# Reshaping a nanobody against the chaperone FliS

The target is FliS, a flagellar secretion chaperone from Bacillota. The nanobody sits on a helical surface where hydrophobic and acidic side chains lie side by side.

Target sequence: MSMNANAYKQTYNNAQVMTAPPGELTLMLYNGAIKFLKLAINAMKAKQIEETNKNIQRAQDVISELMCTLNMDVEISKNLMALYDFMNRHLLQANIKKDPALVTEVLDLVEDLRNTWVEVIKVNRSQSAQVANGLA

Starting nanobody: EVQLVESGGGLVKPGGSLRLSCAASGFTFSEYIMFWFRQAPGKEREFVSAISKKDRAGYADSVKGRFTISRDNAKNSLYLQMNSLRAEDTAVYYCVTFLVDSGEPVFYWGQGTLVTVSS

All structures and outcomes here are computed predictions, untested by experiment. Residues are numbered sequentially along each chain, not by an antibody scheme, and belong to the nanobody unless assigned to FliS. Each variant is built on and compared with the template, the best design so far.

## Tyr32 to Arg and Val100 to Trp

What happens with arginine at 32 in CDR1 and tryptophan at 100 in CDR3? The modelled interaction gets weaker. Tyr32 has no steady partner, while Val100 rests against FliS Glu119 and Val120. Tryptophan may be too bulky there, but the variant cannot be placed reliably, and either change could be responsible.

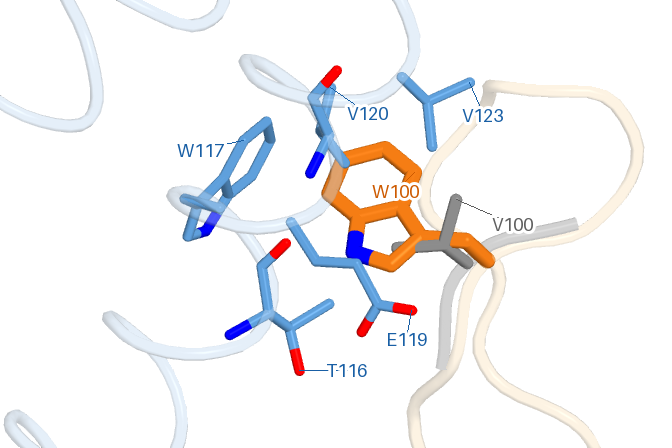
Val100 to Trp, laid onto the template's pose, with the old side chain gray, the new one orange and FliS residues, including Glu119 and Val120, blue. The close-ups each come from a single predicted structure, whose polar contacts are dashed; the description keeps to bonds found in a majority of the models.

## Phe107 to Ile

Can isoleucine replace Phe107 in CDR3? The change is predicted to be damaging. The ring lies against FliS Ile76, Asn79, Leu80 and Leu83. The variant has no dependable pose, but a smaller, branched side chain probably covers this patch less well.

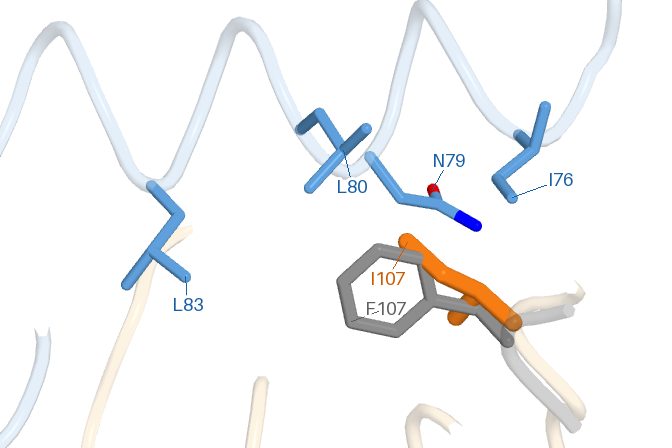
Phe107 to Ile beside FliS Ile76, Asn79, Leu80 and Leu83.

## Ile33 to Lys and Val106 to Leu

How do lysine at 33 in CDR1 and leucine at 106 in CDR3 fare? Together they weaken the modelled interaction. Ile33 meets FliS Leu109 and Asp112, whereas Val106 only grazes FliS Ile76. A long, charged lysine may fit poorly beside the target's leucine, though the new pose is uncertain and the changes are not separated.

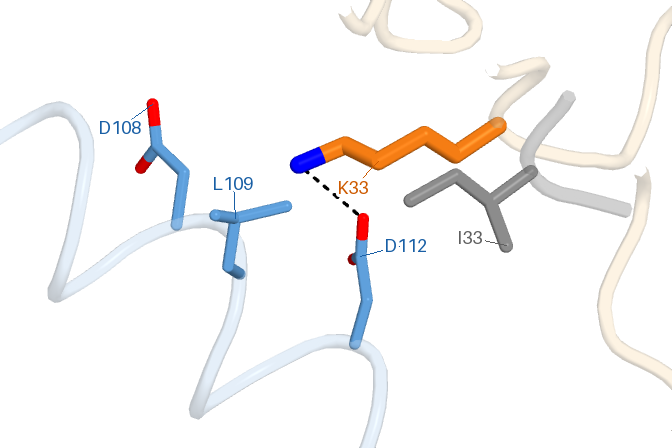
Ile33 to Lys near FliS Asp108, Leu109 and Asp112.

## Ser52 to Arg and Arg56 to Trp

What if CDR2 takes arginine at 52 and tryptophan at 56? The pair is predicted to be damaging. Ser52 lightly touches FliS Asp112, and Arg56 forms a salt bridge with FliS Asp108 that tryptophan cannot make. That loss or the added bulk could matter, but no reliable pose emerges.

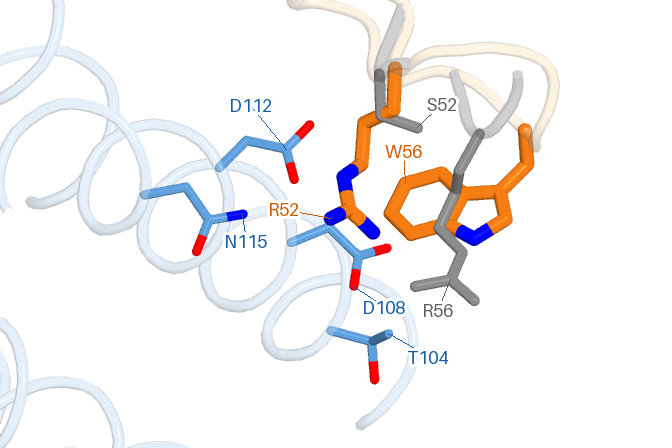
Arg56 to Trp and Ser52 to Arg, laid onto the template's pose near FliS Asp108 and Asp112.

## Val100 to Tyr

Does tyrosine suit position 100 of CDR3? The modelled interaction gets weaker. Although the new contacts are uncertain, this result and the earlier tryptophan variant suggest that compact valine fits against FliS Glu119 and Val120 better than an aromatic ring.

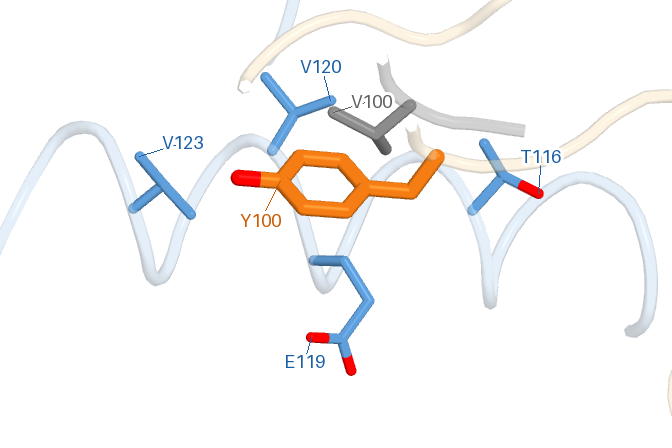
Val100 to Tyr beside FliS Thr116, Glu119, Val120 and Val123.

## Phe98 to Met and Glu104 to Asp

What do methionine at 98 and aspartate at 104 do to CDR3? They are predicted to be damaging. Phe98 nestles against FliS Ile76, Leu113, Thr116 and Trp117, while Glu104 barely reaches FliS Val120. Losing the ring seems the likelier cause, but a paired change with an uncertain pose cannot establish that.

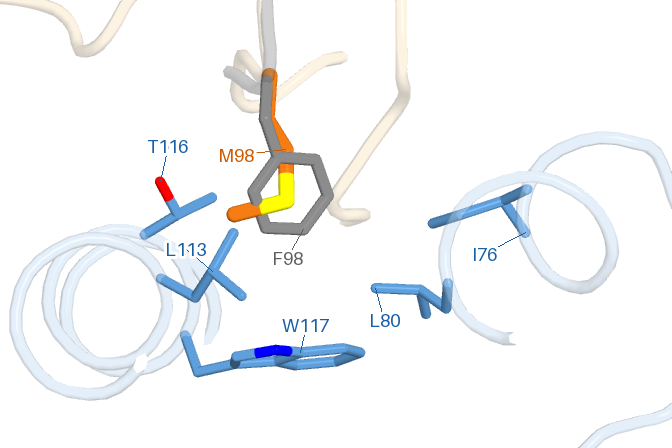
Phe98 to Met, laid onto the template's pose near FliS Leu113, Thr116 and Trp117.

## Lys53 to Asn

Can asparagine stand in for Lys53 in CDR2? It is predicted to be tolerated, and the template stays. Lysine brushes FliS Asp112 and Asn115, and asparagine only the aspartate, so the positive charge apparently adds little.

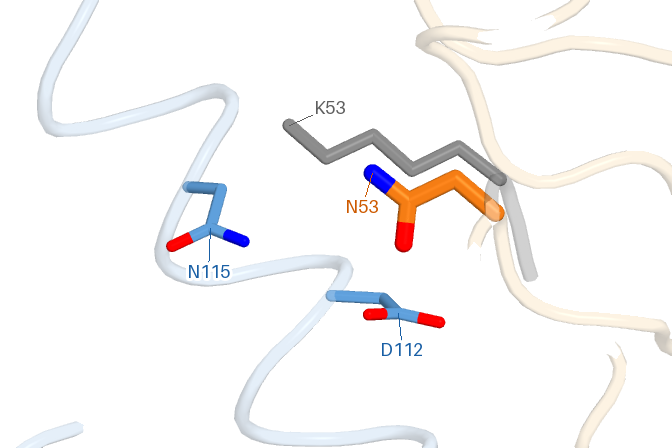
Lys53 to Asn near FliS Asp112 and Asn115.

## Ile33 to Ala

What follows from alanine at 33 in CDR1? The modelled interaction gets much stronger, and this variant becomes the template. Alanine keeps isoleucine's contact with FliS Asp112 but gives up FliS Leu109, which Phe35 reaches as the nanobody shifts. Framework Arg45 gains packing and a hydrogen bond with FliS Tyr8, while Lys64 loses its salt bridge to FliS Glu105 and Phe98 leaves FliS Ile76. The smaller side chain plausibly lets the whole surface settle better.

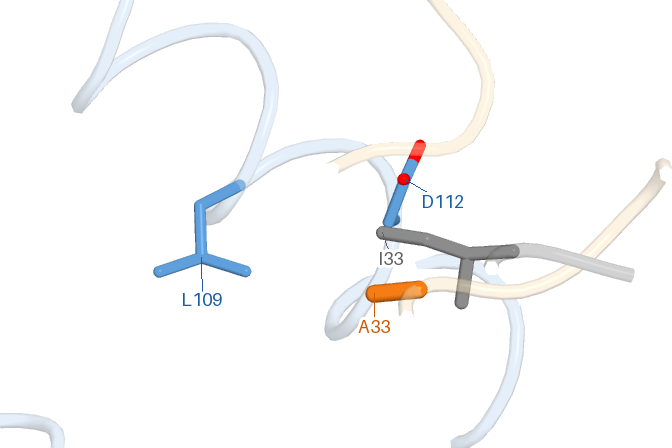
Ile33 to Ala beside FliS Leu109 and Asp112.

## Asp101 to Ser

How does serine compare with Asp101 in CDR3? The modelled interaction is about the same, and the change is not kept. A salt bridge to FliS Lys9 disappears with no steady replacement, suggesting that it contributes little.

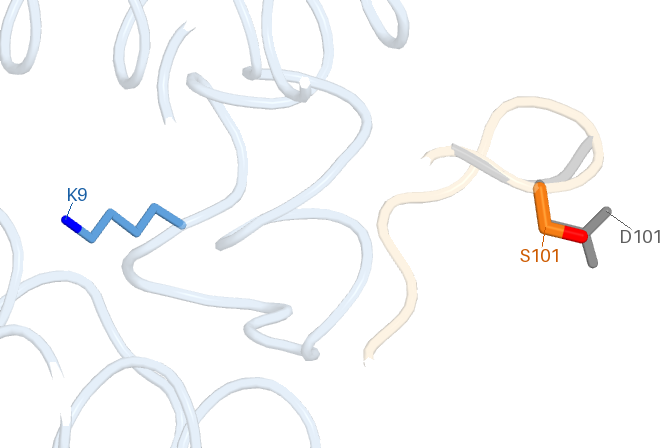
Asp101 to Ser near FliS Lys9.

## Ser102 to Arg

What about arginine for Ser102 in CDR3? The change is predicted to be tolerated, leaving the template as it is. Serine has no steady partner, and arginine only skims FliS Val123 and Gln127. Arg45 loses its contacts with FliS Tyr8 at no evident net cost.

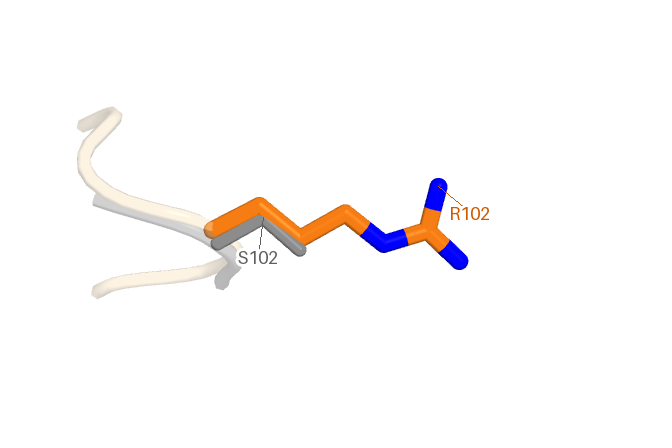
Ser102 to Arg, with no FliS residue close enough to be drawn.

## Lys53 to Tyr

How does tyrosine fare at 53 in CDR2? The modelled interaction gets much weaker. Like lysine, tyrosine lies against FliS Asp112 with a backbone hydrogen bond, so local contacts do not explain the drop. The cost may lie elsewhere: Phe98 leaves FliS Trp117, and Arg45 loses its hydrogen bond to FliS Tyr8.

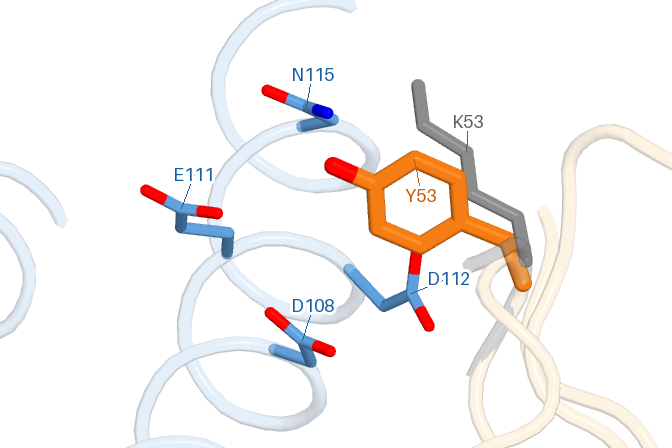
Lys53 to Tyr near FliS Asp108, Glu111, Asp112 and Asn115.

## Phe35 to Arg and Ser52 to Pro

What happens with arginine at 35 in CDR1 and proline at 52 in CDR2? The pair is predicted to be severely damaging. Phe35 covers FliS Leu83 and Leu109, and Ser52 meets FliS Asp108. The variant finds no convincing pose. Burying a charge among leucines could be costly, as could proline's constraint on the loop.

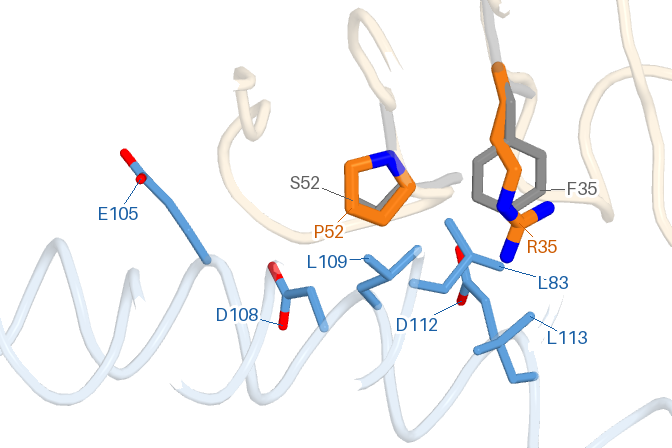
Phe35 to Arg and Ser52 to Pro, laid onto the template's pose near FliS Leu83, Asp108 and Leu109.

## Lys53 to Thr

How does threonine fare at 53 in CDR2? It is predicted to be advantageous and joins the template. Threonine retains lysine's packing and backbone hydrogen bond with FliS Asp112 and adds a further hydrogen bond to it. A hydroxyl held near the backbone seems well placed for this carboxylate.

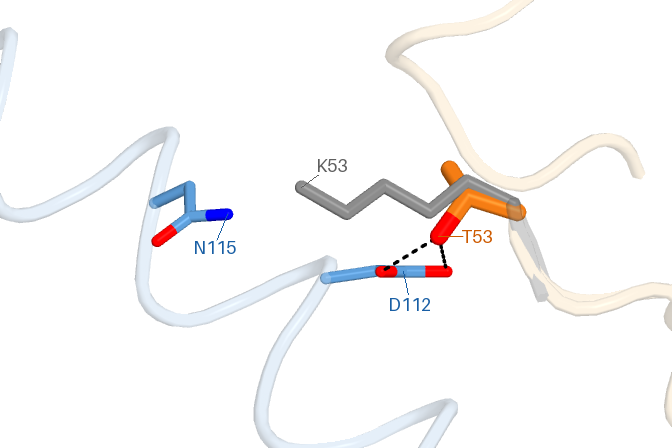
Lys53 to Thr beside FliS Asp112 and Asn115.

## Arg56 to Ser and Ser102 to Arg

What comes of serine at 56 in CDR2 with arginine at 102 in CDR3? The modelled interaction gets stronger, and both changes are carried forward. Ser56 trades the salt bridge with FliS Asp108 for a hydrogen bond, still touching FliS Glu105 but no longer FliS Thr104. Arg102 makes no steady contact, where serine grazed FliS Gln127, and Pro105 gains contact with FliS Ile76. Arg102 alone is neutral on an earlier template, which points to Ser56 without proving it.

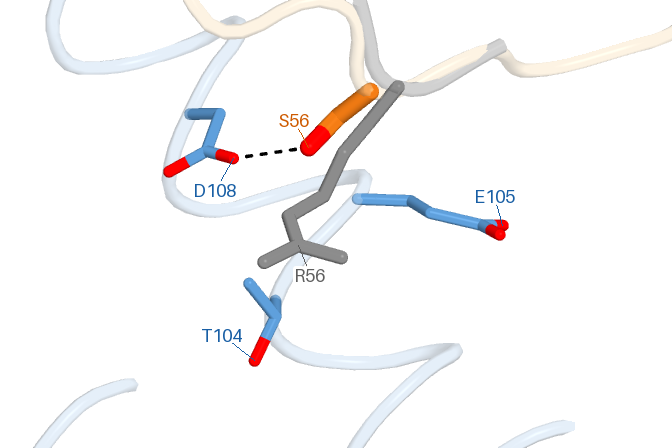
Arg56 to Ser near FliS Thr104, Glu105 and Asp108.

## Ser56 to Tyr

Does tyrosine suit position 56 of CDR2? It is predicted to be damaging. The ring reaches FliS Thr104, but the hydrogen bond to FliS Asp108 goes, along with Lys54's packing on that aspartate. Polar pairing appears to matter more here than extra surface.

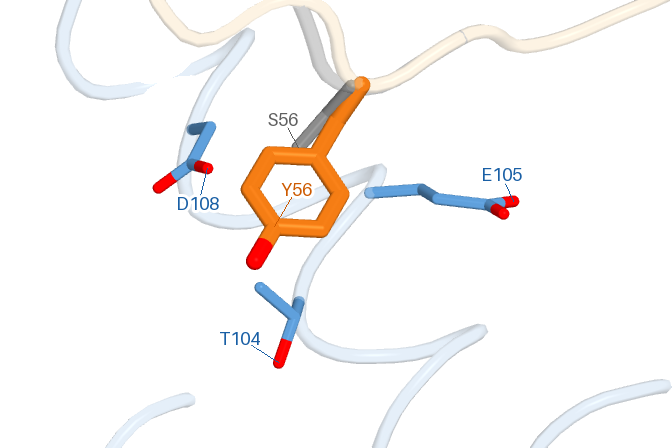
Ser56 to Tyr near FliS Thr104, Glu105 and Asp108.

## Gly58 to Phe

What if phenylalanine replaces Gly58 in CDR2? The modelled interaction weakens. Glycine scarcely meets FliS Phe86, whereas the ring presses against it and FliS Glu105, Val106 and Leu109. Ala50 loses its own contact with that leucine, so the ring may disturb an existing fit.

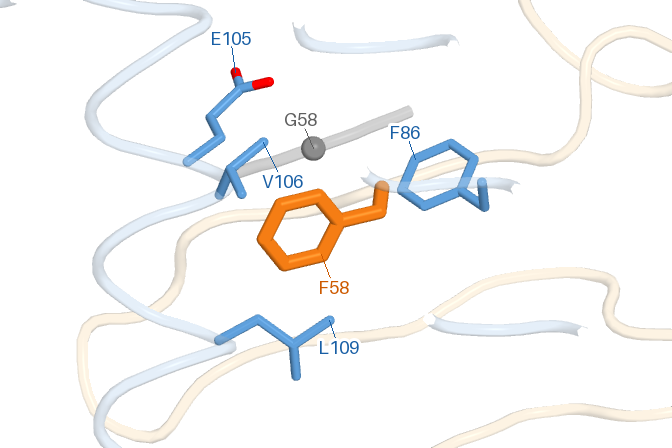
Gly58 to Phe among FliS Phe86, Glu105, Val106 and Leu109.

## Ser52 to Tyr

Can tyrosine take the place of Ser52 in CDR2? The change is predicted to be damaging. Contact spreads from FliS Asp108 to include FliS Glu105 and Leu109, but the nanobody moves. Lys54 loses its salt bridge to FliS Asp108, Ala50 leaves FliS Leu109, and Ser56 leaves FliS Glu105. The ring probably displaces its neighbors.

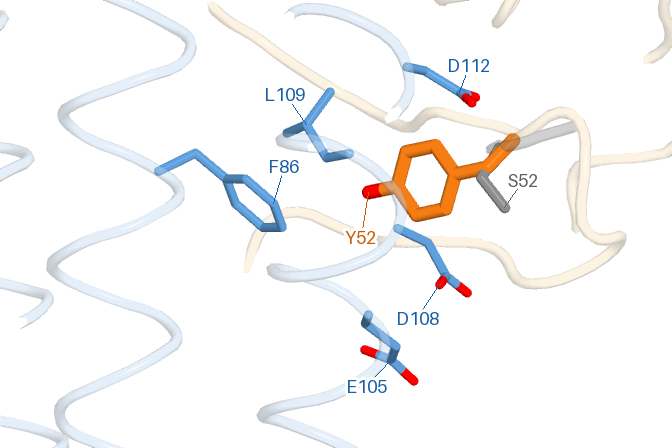
Ser52 to Tyr beside FliS Glu105, Asp108 and Leu109.

## Ala57 to Tyr and Pro105 to Met

What results from tyrosine at 57 in CDR2 and methionine at 105 in CDR3? The modelled interaction gets much weaker. Either residue at 57 only brushes FliS Glu105. Methionine keeps proline's contacts with FliS Ile76 and Trp117 but exchanges FliS Val120 for Thr116. In the shifted pose, Phe98 loses FliS Trp117 and its backbone hydrogen bond to FliS Thr116, while Phe107 loses FliS Leu83. Proline may hold CDR3 in shape, though its effect is not isolated.

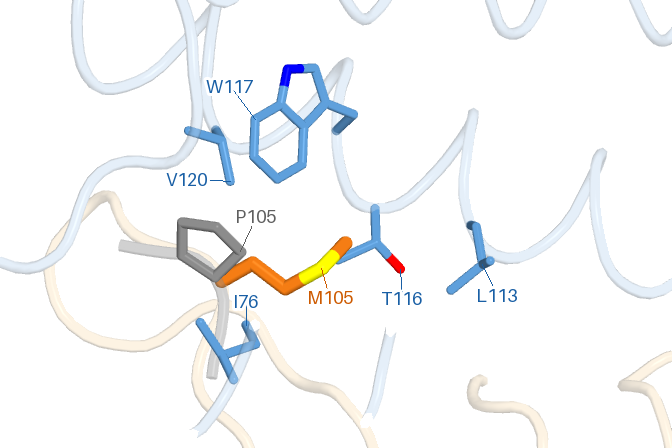
Pro105 to Met, with the old nanobody laid onto the new pose, near FliS Ile76, Thr116, Trp117 and Val120.

## What FliS wants from a binder

The best design combines Ile33 to Ala, Lys53 to Thr, Arg56 to Ser and Ser102 to Arg. Its interface is confidently predicted, and its modelled interaction is much stronger than that of the starting nanobody.

Final nanobody: EVQLVESGGGLVKPGGSLRLSCAASGFTFSEYAMFWFRQAPGKEREFVSAISTKDSAGYADSVKGRFTISRDNAKNSLYLQMNSLRAEDTAVYYCVTFLVDRGEPVFYWGQGTLVTVSS

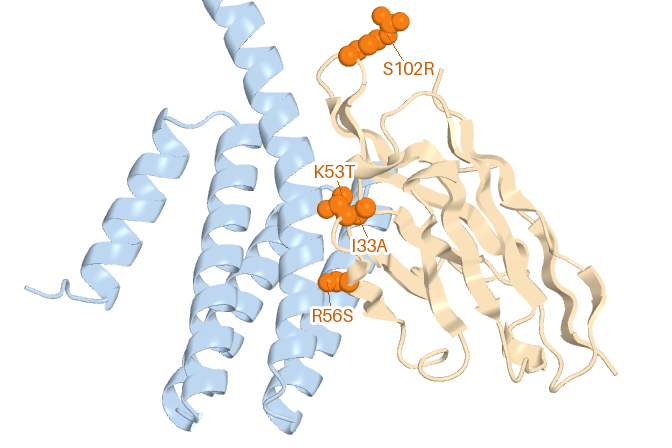
The whole final complex, with FliS pale blue, the nanobody pale orange and side chains that differ from the start as orange spheres.

The predictions favor an aromatic core on the hydrophobic face of the helices. Phe35, Phe37, Phe47 and Phe107 gather around FliS Leu83, and Phe98 lies against FliS Leu80, Leu113, Thr116 and Trp117. Compact Val100 and Pro105 cover FliS Val120, while position 33 does best with a small alanine.

Along the acidic edge, they favor short hydroxyl side chains in CDR2: Ser52 and Ser56 at FliS Asp108, and Thr53 at FliS Asp112. Beside them, Lys54 forms salt bridges with FliS Asp108 and Glu111. Positions 101 and 102 appear more forgiving.

The predictions argue against aromatic rings at 52, 53, 56, 58 and 100 and against replacing Phe107. Paired changes suggest similar caution with Phe35, Phe98 and Pro105. On this surface, a larger side chain that gains contacts of its own often costs its neighbors theirs.